User: The target is an integrase from an unclassified Sulfitobacter, possibly just one domain of it. Its sequence is: MTISYRSIGPDGRHPMTGVLLNPYAIRRKFFTFDDAVTIWIMRLQCEDYVVIQHFMGACSYRIAEVLSGEVHPDAKNEAIRRLTC

The starting design is a 94-residue minibinder: SSENKGELGGMNPEDVLKSLEKFAKKSSKAMKEAIEKLVKELEKLVKKGNFKKAMRVFTKFIKEVRKSISKSNKDTKELLSLFRELMSALAQNI

Computed backbone of the complex, before any changes:
Amino acid sequence: MTISYRSIGPDGRHPMTGVLLNPYAIRRKFFTFDDAVTIWIMRLQCEDYVVIQHFMGACSYRIAEVLSGEVHPDAKNEAIRRLTC
Amino acid sequence: SSENKGELGGMNPEDVLKSLEKFAKKSSKAMKEAIEKLVKELEKLVKKGNFKKAMRVFTKFIKEVRKSISKSNKDTKELLSLFRELMSALAQNI
């Protein structure tokens, strides 16, 4: 497995959002807005889908709902804002 | 070729790259050189349709530029606005 450490900070949290990236134990059934922003930051930084799924601890349907804009439709623009501020 | 993806004006990556190049002409020597190098590389990738690589190159560039810029500078605010437009335009294609 080639999971990258690029998106994880020293405390196990995403450096731009503070969302805990837990590759080991935590499963997320639903995402908060901050989770969705974190997903979009990783997507915009072109992380592999598998890496995003691994760090978020969620099934592919939950990830796809965020990236389609079906859930948390404002997360994409917030992610862009954080990457460009 | 036709620029059919410009629904919101400036959402075409190539149009935003032209605006960024224009901004570079009024920037410091170091910033102008860096931006012109970026624009040249991104134009090449966008023309090839390689939007994922364009985004990867661009996000790496933003990360490096942010290390060296002052947030209170008016020209910095304009630059970051152009970065946001470009990221939005590229994101529609990845």

Where is the site?

Reply: It spans the target's Arg43 to Cys46 and its last helix, from Lys76 to the terminal Cys85 just beyond. The binder's third and fourth helices face it. All structures and outcomes here come from computation, not measurement. Each design mutates the template, meaning the best binder so far.

User: What is the net effect of mutating arginine 56 to leucine and arginine 66 to tyrosine?

Reply: A predicted loss in binding. On the third helix, Tyr66 keeps arginine's contacts with target Cys85. Leu56 still meets target Cys46 and removes a repulsion with target Arg6, but gives up a hydrogen bond to the Cys46 backbone, which may contribute to the loss.

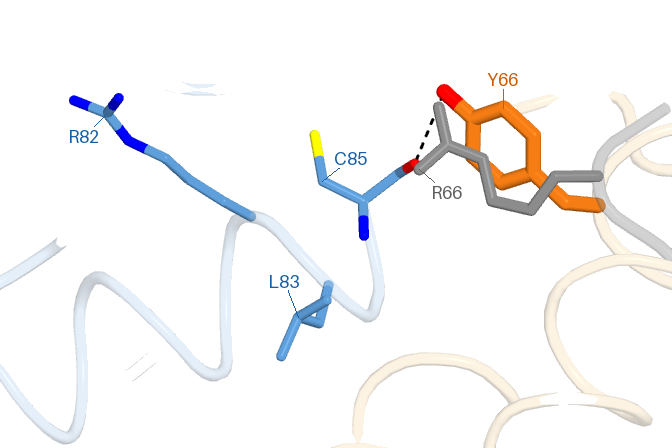
Arginine 66 to tyrosine beside target Arg82, Leu83 and Cys85, with the old side chain gray, the new one orange and target residues blue. Only one of the repeated predictions is pictured each time, with dashes for its possible hydrogen bonds; the text follows the consensus of the predictions, so the two can differ.

User: Tell me what isoleucine 94 to glutamine does to affinity.

Reply: It lowers predicted affinity sharply. Ile94, at the binder's tip, rests against target Arg43, whereas glutamine only grazes Arg43 and Cys46. A polar amide probably suits arginine's hydrocarbon stem poorly.

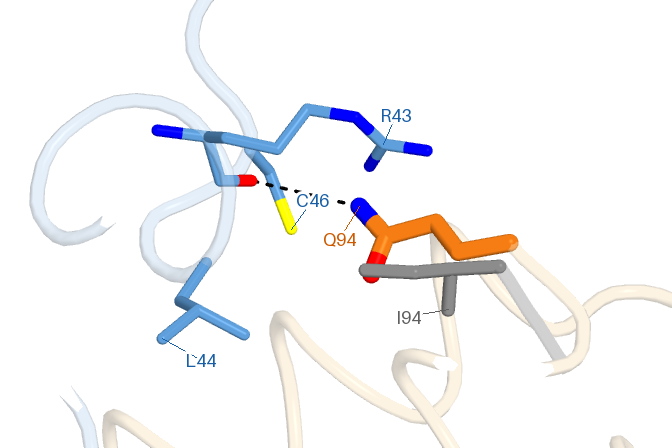
Isoleucine 94 to glutamine, near target Arg43, Leu44 and Cys46.

User: Phenylalanine 83 to tyrosine with alanine 91 to phenylalanine: tighter, looser or the same?

Reply: Much looser, by prediction. On the template's fourth helix, Phe83 lies against target Thr84 and Ala91 brushes target Leu44 and Lys76. The design cannot be placed reliably; added bulk at either position may crowd the interface.

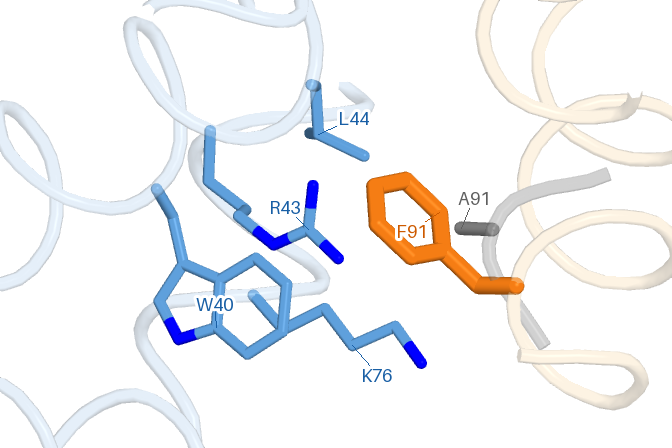
Alanine 91 to phenylalanine, overlaid on the template's pose, near target Trp40, Arg43, Leu44 and Lys76.

User: Is glutamate 14 to lysine with arginine 84 to phenylalanine beneficial?

Reply: Yes, predicted binding improves, and this becomes the template. On the fourth helix, Arg84 touches target Ile80 and Thr84, while Phe84 covers target Asn77, Ile80 and Arg81. The ring plausibly buries their nonpolar parts. Position 14, on the first helix, has no lasting target contact either way, so Phe84 is the likelier cause, though it is not isolated.

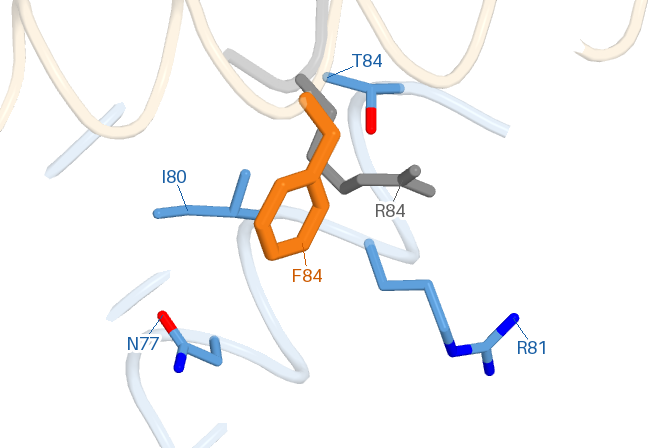
Arginine 84 to phenylalanine, near target Asn77, Ile80, Arg81 and Thr84.

User: What is the net effect of arginine 56 to glycine and phenylalanine 84 to valine?

Reply: A large predicted loss, with no dependable bound arrangement. Glycine removes the side chain that meets target Cys46 and may loosen the helix, while valine probably cannot span target Asn77, Ile80 and Arg81.

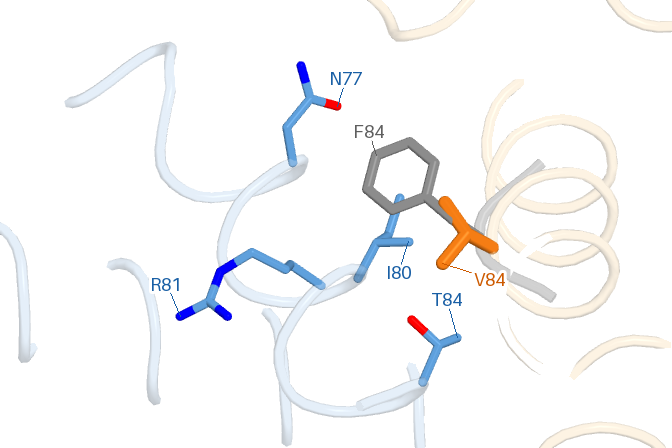
Phenylalanine 84 to valine, near target Asn77, Ile80, Arg81 and Thr84.

User: What do glutamine 92 to asparagine and isoleucine 94 to histidine do to affinity?

Reply: They lower it greatly in the model, which cannot settle how this design sits. The template's Gln92 only skims target Lys76, whereas Ile94 leans on target Arg43 and forms a backbone hydrogen bond with it. That makes the more polar histidine the main suspect.

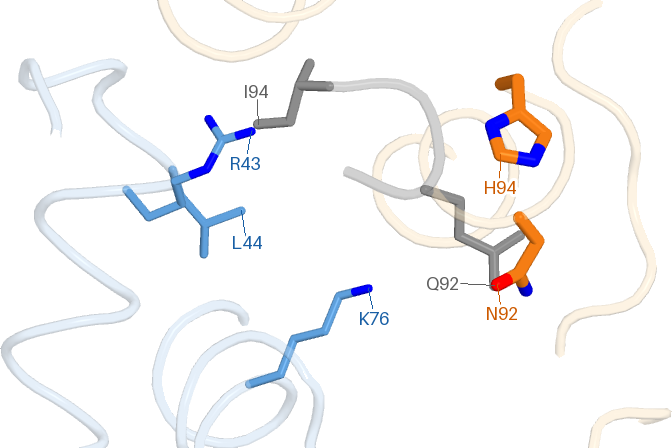
Glutamine 92 to asparagine and isoleucine 94 to histidine, overlaid on the template's pose, near target Arg43, Leu44 and Lys76.

User: Give a verdict on methionine 55 to phenylalanine with leucine 80 to methionine.

Reply: Far looser predicted binding, and an uncertain placement. In the template, Met55 on the third helix fits against target Leu44 and Cys46, and Leu80 on the fourth against target Cys85. Both replacements remain hydrophobic, so shape may be the problem.

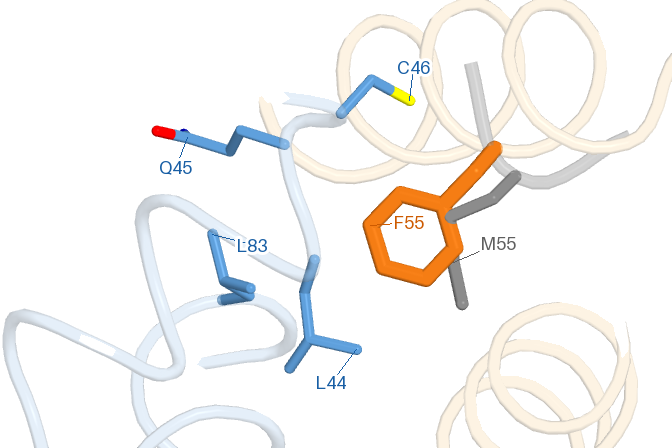
Methionine 55 to phenylalanine, near target Leu44, Gln45, Cys46 and Leu83.

User: Can methionine 55 to aspartate with methionine 87 to serine be considered beneficial?

Reply: No, it is predicted to be highly detrimental. The template's Met55 covers target Leu44 and Cys46, and Met87, on the fourth helix, covers target Ile80, Leu83 and Thr84. No trustworthy complex emerges, but short polar replacements would presumably leave this largely nonpolar surface unfilled.

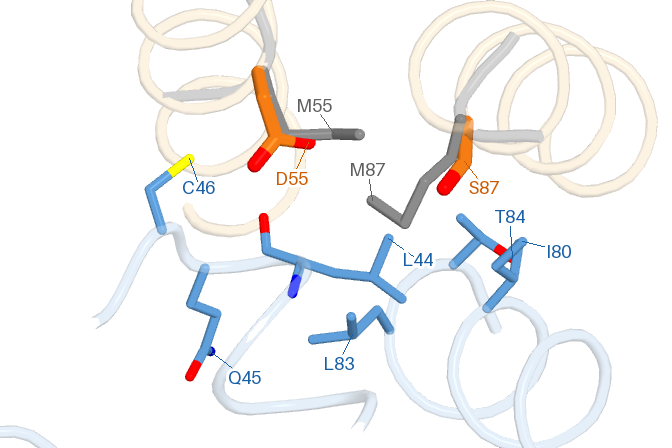
Methionine 55 to aspartate and methionine 87 to serine, overlaid on the template's pose, near target Leu44, Cys46, Ile80, Leu83 and Thr84.

User: How does binding change overall with arginine 66 to isoleucine and phenylalanine 83 to tyrosine?

Reply: It is predicted to fall steeply, leaving the new contacts unclear. Isoleucine's side chain cannot reproduce Arg66's hydrogen bond to the target's Cys85 backbone, and tyrosine adds a hydroxyl to the ring facing target Thr84. Both designs containing Tyr83 fare badly, though neither isolates it.

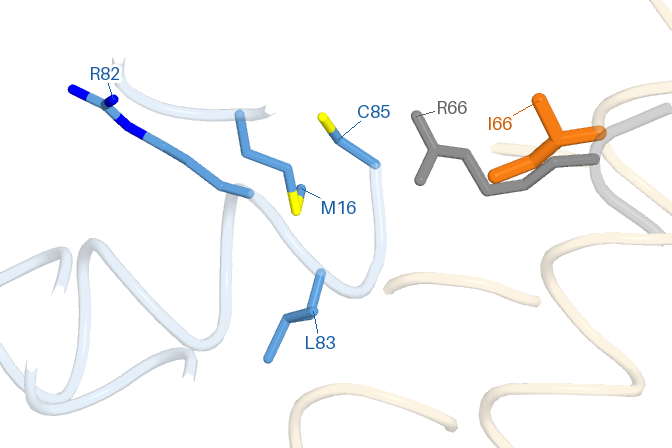
Arginine 66 to isoleucine, overlaid on the template's pose, near target Met16, Arg82, Leu83 and Cys85.

User: Tell me what isoleucine 94 to leucine does to affinity.

Reply: It leaves predicted affinity about unchanged, and the template stays. Leucine loses the backbone hydrogen bond and only brushes target Arg43, but its similar size and hydrophobicity may suffice.

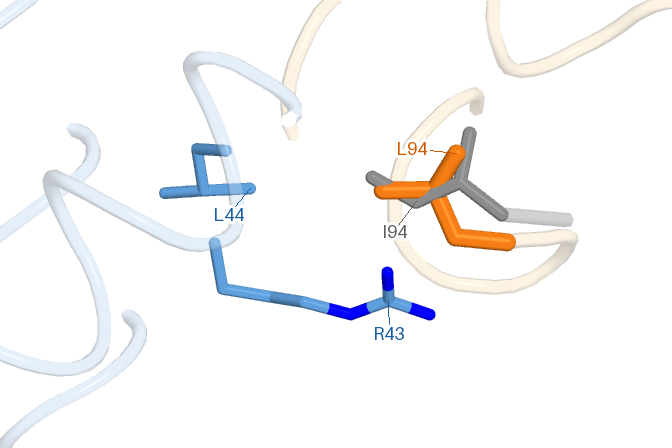
Isoleucine 94 to leucine, near target Arg43 and Leu44.

User: Phenylalanine 84 to histidine: tighter, looser or the same?

Reply: Looser, as modelled. Histidine still meets target Ile80 and Arg81 but loses Asn77. Contacts also lapse between binder Ile62 and target Thr84, and binder Ile94 and target Arg43, suggesting that the smaller, more polar ring seats the binder less well.

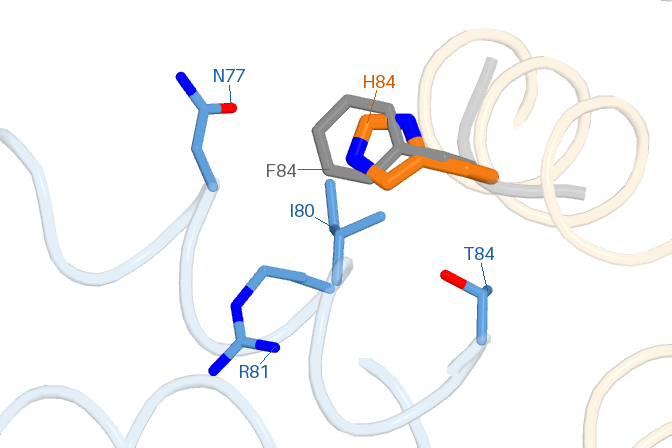
Phenylalanine 84 to histidine, near target Asn77, Ile80, Arg81 and Thr84.

User: Is isoleucine 94 to valine beneficial?

Reply: No, it is computed to be detrimental. Valine loses the backbone hydrogen bond and scarcely reaches target Arg43. Leucine does likewise without penalty, so the contacts alone don't explain this; valine's smaller size may matter.

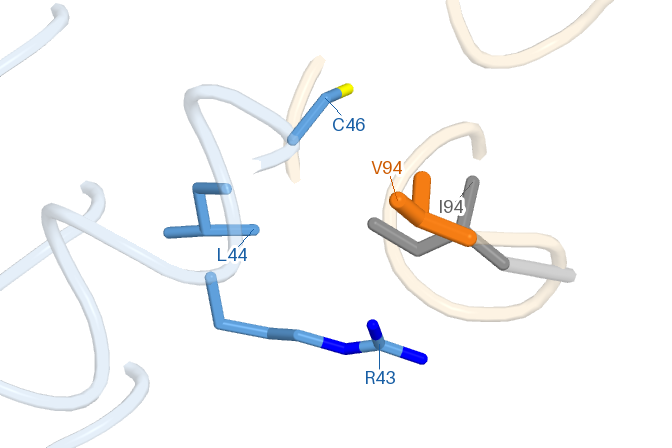
Isoleucine 94 to valine, near target Arg43, Leu44 and Cys46.

User: What is the net effect of threonine 59 to leucine?

Reply: A predicted gain, making this the template. Thr59, on the third helix, hardly reaches target Leu44, while leucine settles against target Gln45 and Leu83. The longer nonpolar side chain appears to bridge the site's two segments.

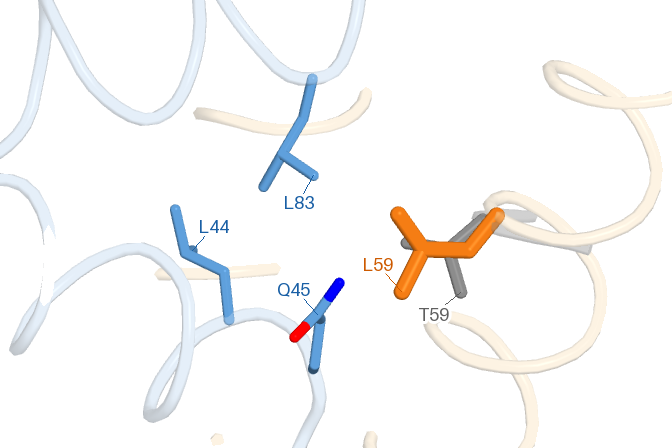
Threonine 59 to leucine, near target Leu44, Gln45 and Leu83.

User: What do isoleucine 62 to alanine and phenylalanine 84 to tyrosine do to affinity?

Reply: They lower expected affinity substantially. On the third helix, Ala62 loses isoleucine's contact with target Thr84. Tyr84 keeps target Ile80 and Arg81 but loses Asn77. Either loss of packing could be responsible.

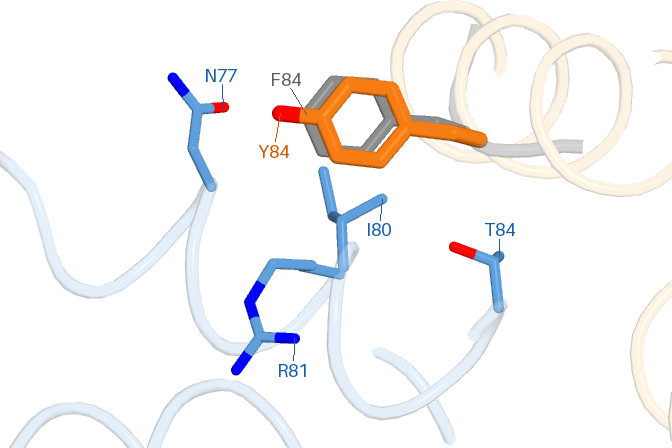
Phenylalanine 84 to tyrosine, near target Asn77, Ile80, Arg81 and Thr84.

User: Give a verdict on methionine 87 to lysine.

Reply: Much looser in the prediction, with no reliable placement. The template's Met87 nestles among target Leu44, Ile80, Leu83 and Thr84, where burying a charge is probably costly.

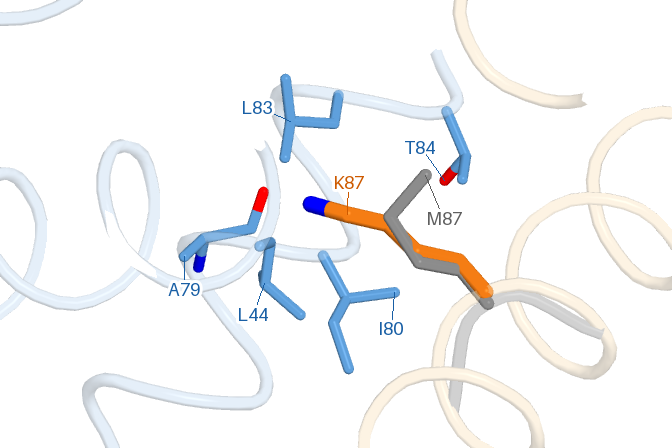
Methionine 87 to lysine, overlaid on the template's pose, near target Leu44, Ile80, Leu83 and Thr84.

User: Is valine 16 to alanine with isoleucine 94 to leucine beneficial?

Reply: No, it makes little predicted difference, so the template stays. Position 16, on the first helix, has no persistent target contact before or after. Leu94 gives up target Arg43 but retains target Leu44, which may be enough.

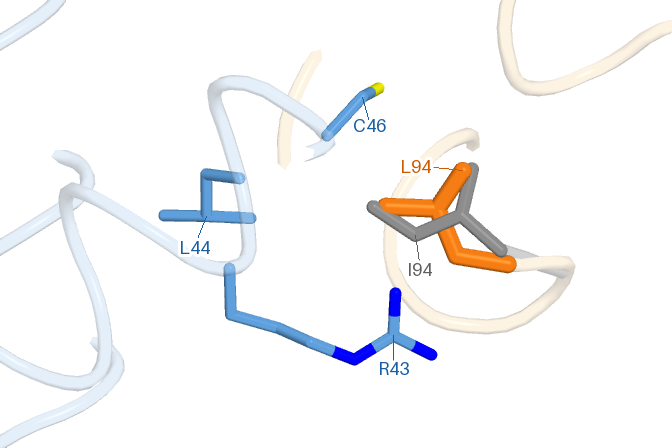
Isoleucine 94 to leucine, near target Arg43, Leu44 and Cys46.

User: Which design is best overall?

Reply: The one carrying glutamate 14 to lysine, threonine 59 to leucine and arginine 84 to phenylalanine. It is predicted to bind far better than the start, with a confidently modelled interface. Its sequence is: SSENKGELGGMNPKDVLKSLEKFAKKSSKAMKEAIEKLVKELEKLVKKGNFKKAMRVFLKFIKEVRKSISKSNKDTKELLSLFFELMSALAQNI

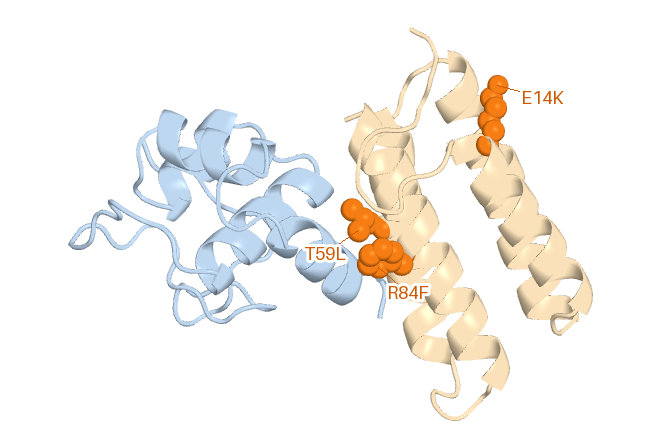
The final complex, with the target pale blue, the binder pale orange and side chains that differ from the start as orange spheres.

User: What does this target want from a binder?

Reply: The predictions favor well-fitted hydrophobic side chains along the binder's third and fourth helices: leucine at 59 against target Gln45 and Leu83, phenylalanine at 84 across target Asn77, Ile80 and Arg81, and methionine at 87 between target Leu44 and the target's last helix. At position 94, they favor isoleucine or leucine beside target Arg43 and Leu44.

Paired mutations suggest, less firmly, keeping the binder's Met55 and Arg56 by target Cys46, its Ile62 and Phe83 against target Thr84, and a hydrogen-bond donor at 66 for the target's Cys85 backbone. The predictions disfavor lysine at 87, histidine at 84, and polar or smaller side chains at 94.